# Nanobody design against Rhodosorus marinus profilin

The target was profilin from Rhodosorus marinus.

Target sequence: MGGKDPKLEKKLIAAASDWKRAVVFTEEKVLASNWEVQISDLKPFCTAFRDRDATIAAGFDLQADHFDVNRWHDDYSPMLANGRRGDALSGEGIALAKMGTTFVLVTFTYPVVSALAMSQLRDFCRAEFSS

Starting nanobody, numbered sequentially along the chain: DVQLVESGGGSVQAGGSLRLSCAASGRTSSIDAVAWFRQAPGKEREFVVAIEKSDGFISYADSVKGRFTISVDNAKDTVYLQMNSLKPEDTAVYYCAAYTVDMRAPGDSQYWGLGTQVTVSS

All structures and binding outcomes here were computed, and none was measured.

1. S109D, in the binder's CDR3, was predicted to weaken binding. The serine had only grazed target helix residues L116 and S119. The aspartate lay against S119, hydrogen-bonded to it and formed a salt bridge with target R122, while binder Y60 gained contact with target L89. These added contacts did not explain the decline, though the cost of stripping water from a carboxylate may have outweighed them. The starting design remained the best so far.

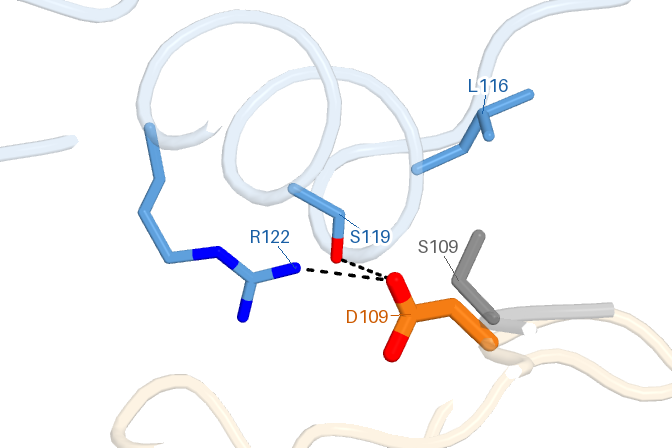
S109D beside target L116, S119 and R122, with the old side chain in gray, the new one in orange and target residues in blue. Each close-up shows one of several predicted models, with close polar atoms joined by dashes; only those that persist from model to model count as bonds in the text.

2. Y99I, also in CDR3, yielded a binder expected to grip the target far less firmly than the best design so far. The tyrosine had rested on target V113 and L116, a hydrophobic patch where a loop runs into a helix. The mutant could not be placed reliably on the target. Isoleucine is hydrophobic too, but its short, branched side chain probably could not cover the patch as a broad ring did. Y99 was retained.

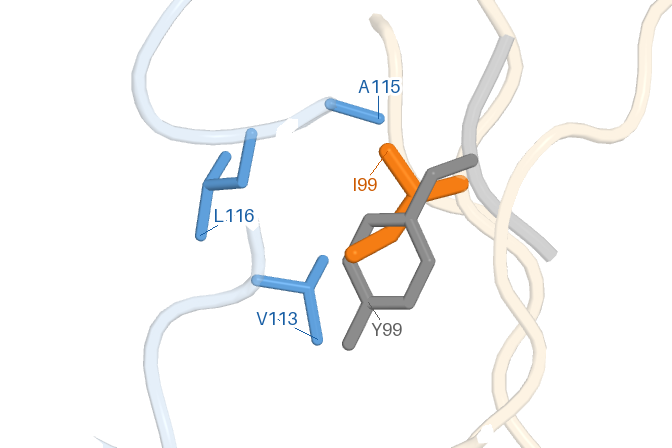
Y99I with target V113, A115 and L116.

3. For the Y99N mutant, computed binding was far weaker than that of the best design so far. The tyrosine ring that had covered target V113 and L116 gave way to a small polar amide, and no dependable complex emerged. Asparagine likely had neither the reach nor the nonpolar surface to pair with those side chains. The substitution was dropped.

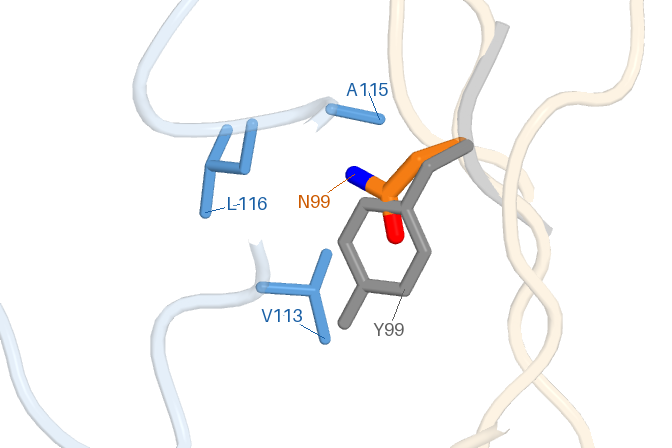
Y99N laid onto the earlier design's pose, near target V113, A115 and L116.

4. With E52M, in CDR2, the nanobody was predicted to bind much worse. The glutamate had formed salt bridges with target strand residues R71 and R84, sat against V113 and S114, and hydrogen-bonded to both the side chain and backbone of S114. The mutant's position on the target was uncertain. Methionine is similar in length but uncharged and a poor hydrogen-bond partner, so it presumably left this polar network unsatisfied. E52 stayed.

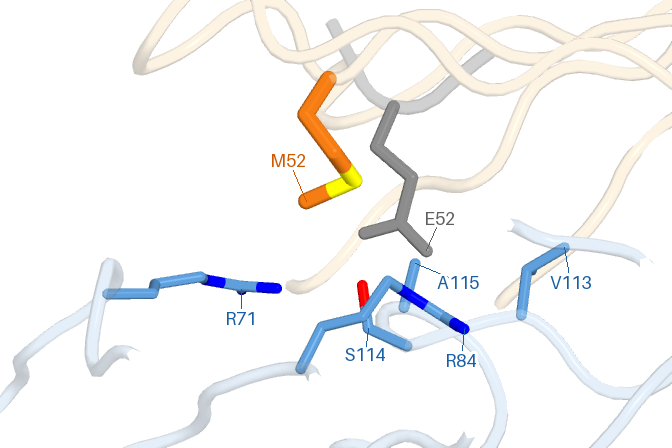
E52M among target R71, R84, V113, S114 and A115.

5. The E52W mutant was modelled as binding far less tightly than the best design so far, and it had no trustworthy binding geometry. Tryptophan offered more surface to target V113, but could not reproduce the glutamate's pairing with R71 and R84 or accept its hydrogen bonds from S114. Its bulk may also have crowded the site. It was not carried forward.

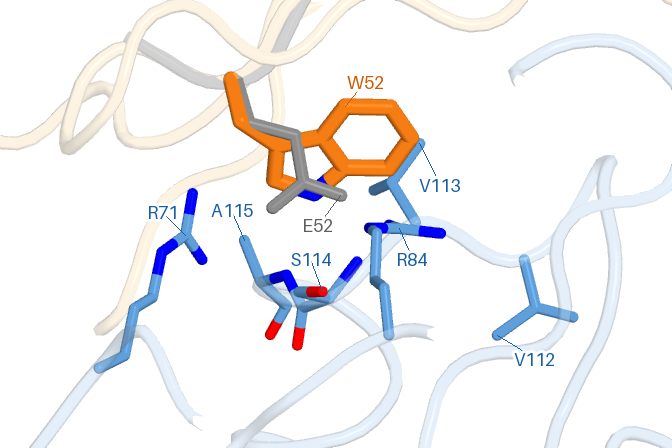
E52W superimposed on the earlier design's pose, with target R71, R84, V112, V113, S114 and A115.

6. E52L greatly weakened predicted binding. Leucine removed the carboxylate that had engaged target R71, R84 and S114, and the resulting complex was too uncertain to interpret. Since compact leucine, flexible methionine and bulky tryptophan all fared badly, the likeliest common cause was the loss of charge and hydrogen bonding rather than any particular shape. The glutamate was kept.

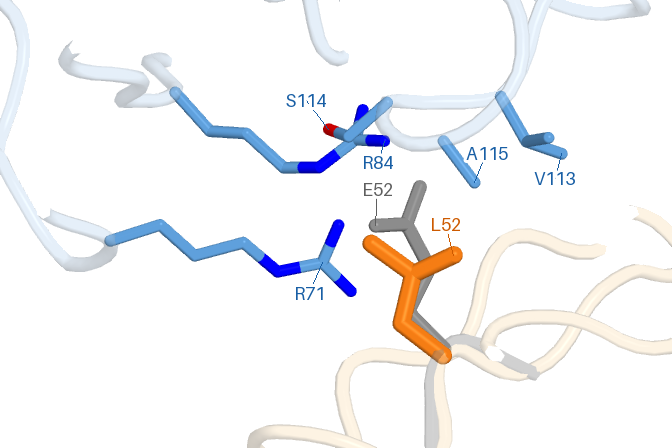
E52L placed in the earlier design's pose, beside target R71, R84, V113, S114 and A115.

7. A33G, in CDR1, gave a binder expected to hold the target far less firmly than the best design so far. The alanine's methyl group had touched target V113, and without it no convincing arrangement of the two proteins was found. That small contact may have completed a snug fit around the valine. Glycine could also have loosened the binder's backbone, and this mutant could not distinguish the two explanations. The starting design still led.

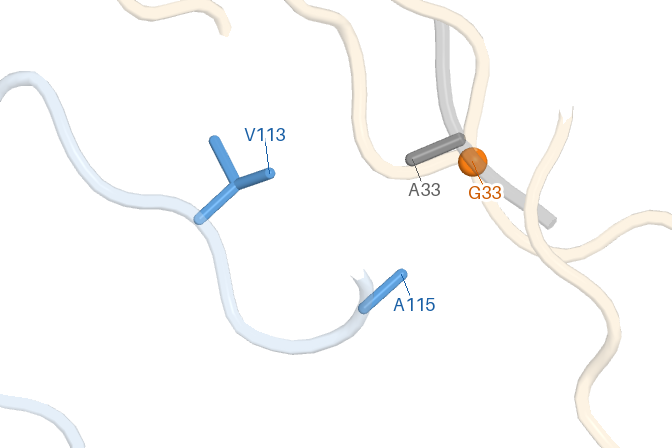
A33G next to target V113 and A115.

8. For K53Y, in CDR2, predicted binding was on par with that of the best design so far. Neither the lysine nor the tyrosine made a lasting contact with the target, which probably explained why such a different side chain was tolerated. Elsewhere, the backbone hydrogen bond from binder D102 to target R122 disappeared without an evident penalty. The substitution was not adopted.

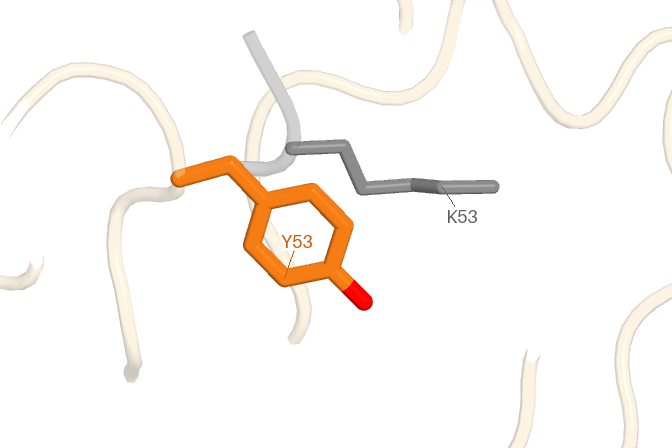
K53Y, with no target residue close enough to be drawn.

9. With D55W, also in CDR2, the nanobody was predicted to bind better. The aspartate had made a hydrogen bond to target N70. The tryptophan instead spread across target strand residues D68, V69, N70, G83 and R84, and the backbone of binder S54 picked up a hydrogen bond to N70. A flat indole can lie over backbone and the nonpolar stems of polar side chains, so the gain plausibly came from covering more of the sheet while N70 kept a partner. Removing a negative charge near target D68 may also have helped. The D55W mutant became the best design so far.

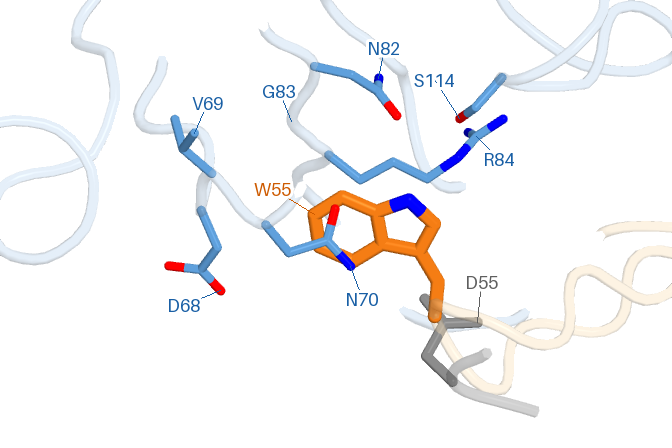
D55W with the old binder laid onto the new pose, showing target D68, V69, N70, N82, G83, R84 and S114.

10. The S109F mutant, built on the D55W design, was computed to bind far less tightly than that design. In this background the CDR3 serine had hydrogen-bonded to target S119. Phenylalanine could not make that bond, and the mutant had no well-defined placement. Together with S109D, this suggested that the space beside the target helix suited a small, neutral hydroxyl better than a larger group. S109 was retained.

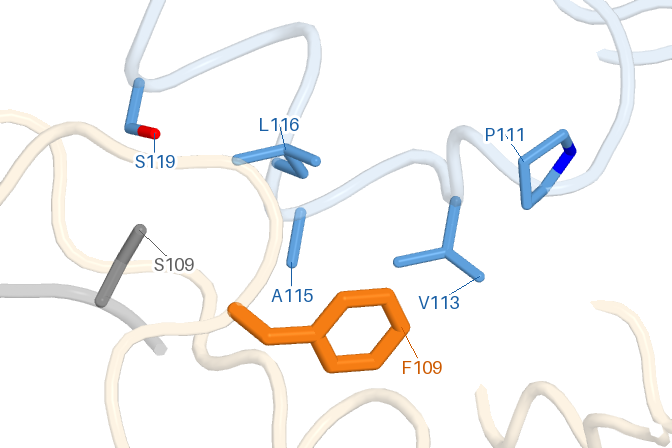
S109F overlaid on the earlier design's pose, near target P111, V113, A115, L116 and S119.

11. Y99W weakened binding in the prediction. The tryptophan rested on target V113 and L116 just as the tyrosine had, while binder M103 gained contact with target H73 and lost it with S119. The decline was milder than with isoleucine or asparagine, consistent with a preference for a large aromatic ring. The contacts did not clearly show why tyrosine was preferred, although the wider indole may have nudged CDR3 out of its best fit. The D55W design stayed ahead.

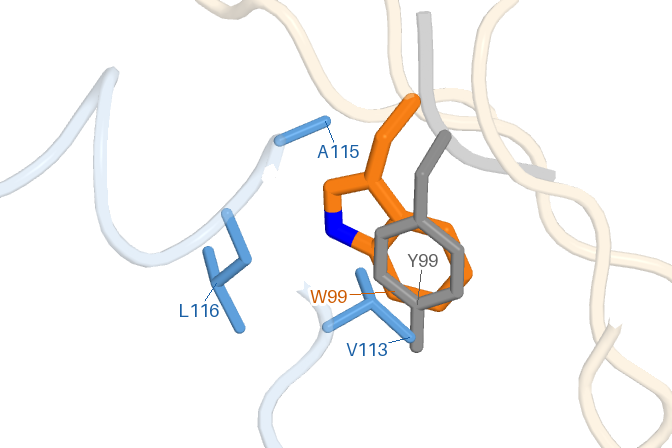
Y99W against target V113, A115 and L116.

12. M103F, in CDR3, yielded a binder predicted to grip the target more firmly than the best design so far. The methionine had occupied a largely hydrophobic pocket lined by target Y76, L80, A115, M118 and S119. Phenylalanine kept all those contacts, reached H73 as well, and made a backbone hydrogen bond to R122. Its rigid ring probably filled the pocket more completely and gave up less flexibility on binding. The design carrying both D55W and M103F became the best so far and the basis for further substitutions.

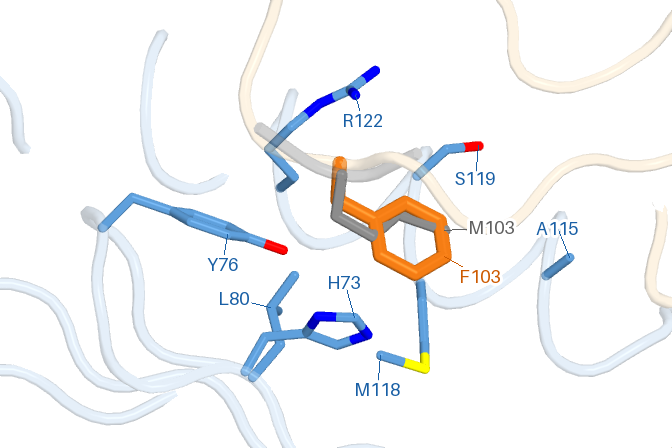
M103F among target H73, Y76, L80, A115, M118, S119 and R122.

13. For the Y99H mutant, expected binding was far weaker than that of the best design so far. Histidine preserved a ring at the position facing target V113 and L116, yet no reliable complex was obtained. Imidazole is smaller and more polar than the tyrosine side chain, so aromatic character alone appeared insufficient. Across the substitutions at this position, only the large tryptophan had preserved the contacts, and even it fell short. Y99 stayed.

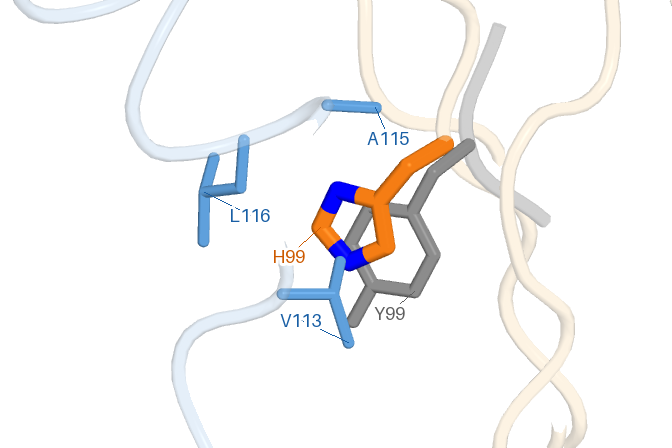
Y99H set into the earlier design's pose, beside target V113, A115 and L116.

14. With S54D, in CDR2, the nanobody was predicted to bind worse. The serine had hydrogen-bonded to target R71 and, through its backbone, to N70. The aspartate lost these bonds and only brushed R71, although binder W55 gained contact with that arginine. No salt bridge formed despite the opposite charges, suggesting that the carboxylate could not adopt the geometry that had suited the hydroxyl. The serine was kept.

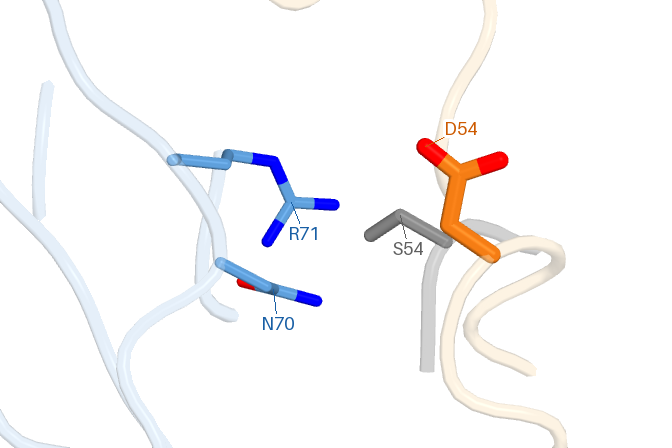
S54D near target N70 and R71.

15. The S109E mutant was modelled as binding less tightly than the best design so far. Here the serine had hydrogen-bonded to target S119 and the backbone of A115. Glutamate gave up those bonds, leaned against S119 and formed a salt bridge with R122. As with aspartate, pairing with this arginine brought no net benefit, perhaps because the charged groups were already well served by water. The substitution was set aside.

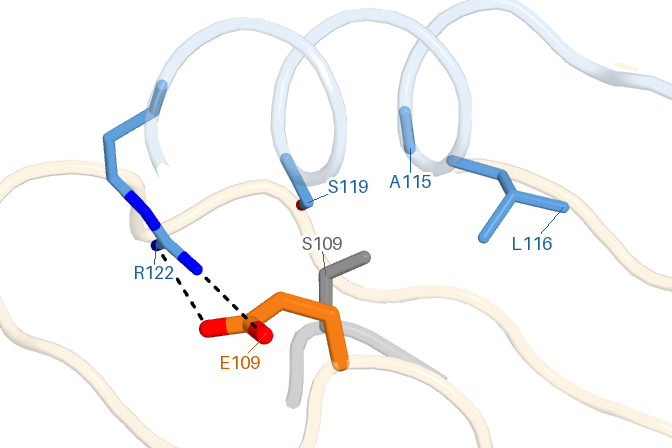
S109E with target A115, L116, S119 and R122.

16. F57I, in CDR2, had essentially no effect on predicted binding. The phenylalanine had lain against target R84 and the loop residues D87 and A88, whereas the isoleucine touched Y110 instead. One nonpolar contact surface seemed to compensate for the other, implying that this position did not require a ring. With nothing gained, F57 was retained.

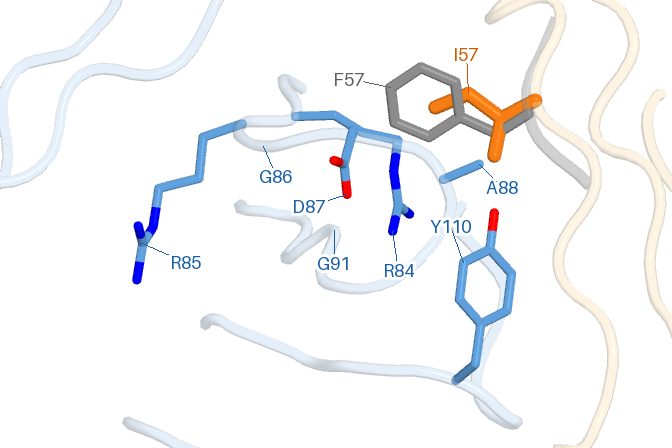
F57I with target R84, R85, G86, D87, A88, G91 and Y110.

17. F57Y produced a binder expected to hold the target about as firmly as the best design so far. The tyrosine preserved the phenylalanine's contacts with target R84 and A88 but lost the one with D87. Its added hydroxyl found no hydrogen-bond partner on the target, which fitted the neutral result. The best design was unchanged.

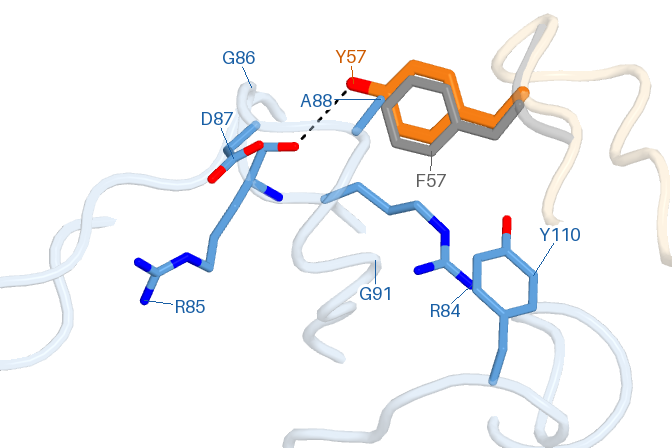
F57Y beside target R84, R85, G86, D87, A88, G91 and Y110.

18. For S59W, in CDR2, computed binding was on par with that of the best design so far. Both the serine and the tryptophan touched target Y110, and in the mutant binder W55 lost contact with target N82. The much larger side chain reached no additional target residue, so its extra surface probably went largely unused. It was not kept.

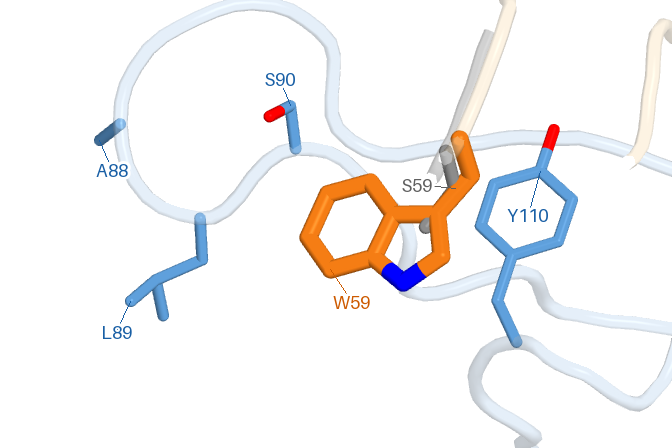
S59W near target A88, L89, S90 and Y110.

The best design overall carried D55W and M103F. It was predicted to bind far better than the starting nanobody, with moderate confidence in the modelled interface.

Final sequence: DVQLVESGGGSVQAGGSLRLSCAASGRTSSIDAVAWFRQAPGKEREFVVAIEKSWGFISYADSVKGRFTISVDNAKDTVYLQMNSLKPEDTAVYYCAAYTVDFRAPGDSQYWGLGTQVTVSS

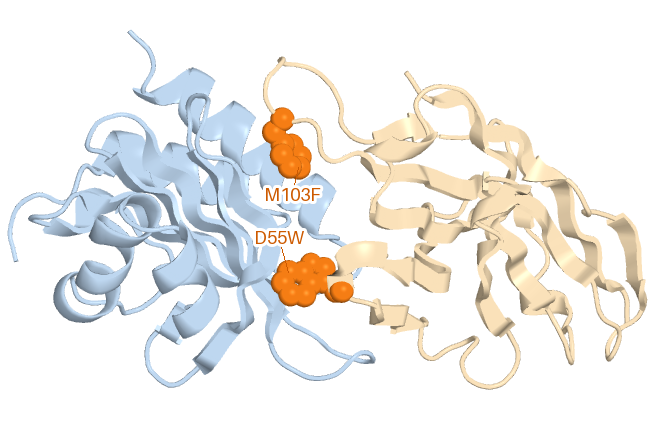
The whole final complex, with the target in pale blue, the binder in pale orange and the side chains that differ from the start as orange spheres.

The predictions favored a binder that closely surrounded target V113 and L116, with a small methyl side chain at binder position 33 and a tyrosine at 99. They favored glutamate at binder position 52, which in the final design paired with target R84 and hydrogen-bonded to Y110 and S114. Large aromatics paid off at binder position 55, where tryptophan covered the target's strands, and at 103, where phenylalanine filled the pocket around target H73, Y76, L80 and M118. Serines suited binder positions 54 and 109, forming hydrogen bonds to target N70 and R71 and to A115 and S119, respectively.

Other contacts in the final model went untested, including binder F37 and F47 against target P111 and the salt bridges from binder D32 to target R71 and binder R104 to target D75. Binder positions 53, 57 and 59 tolerated the substitutions tried but gained nothing. The predictions argued against glycine at 33, nonpolar replacements at 52, smaller side chains or tryptophan at 99, a bulky ring at 109, and acidic residues at 54 or 109, even with a target arginine close by.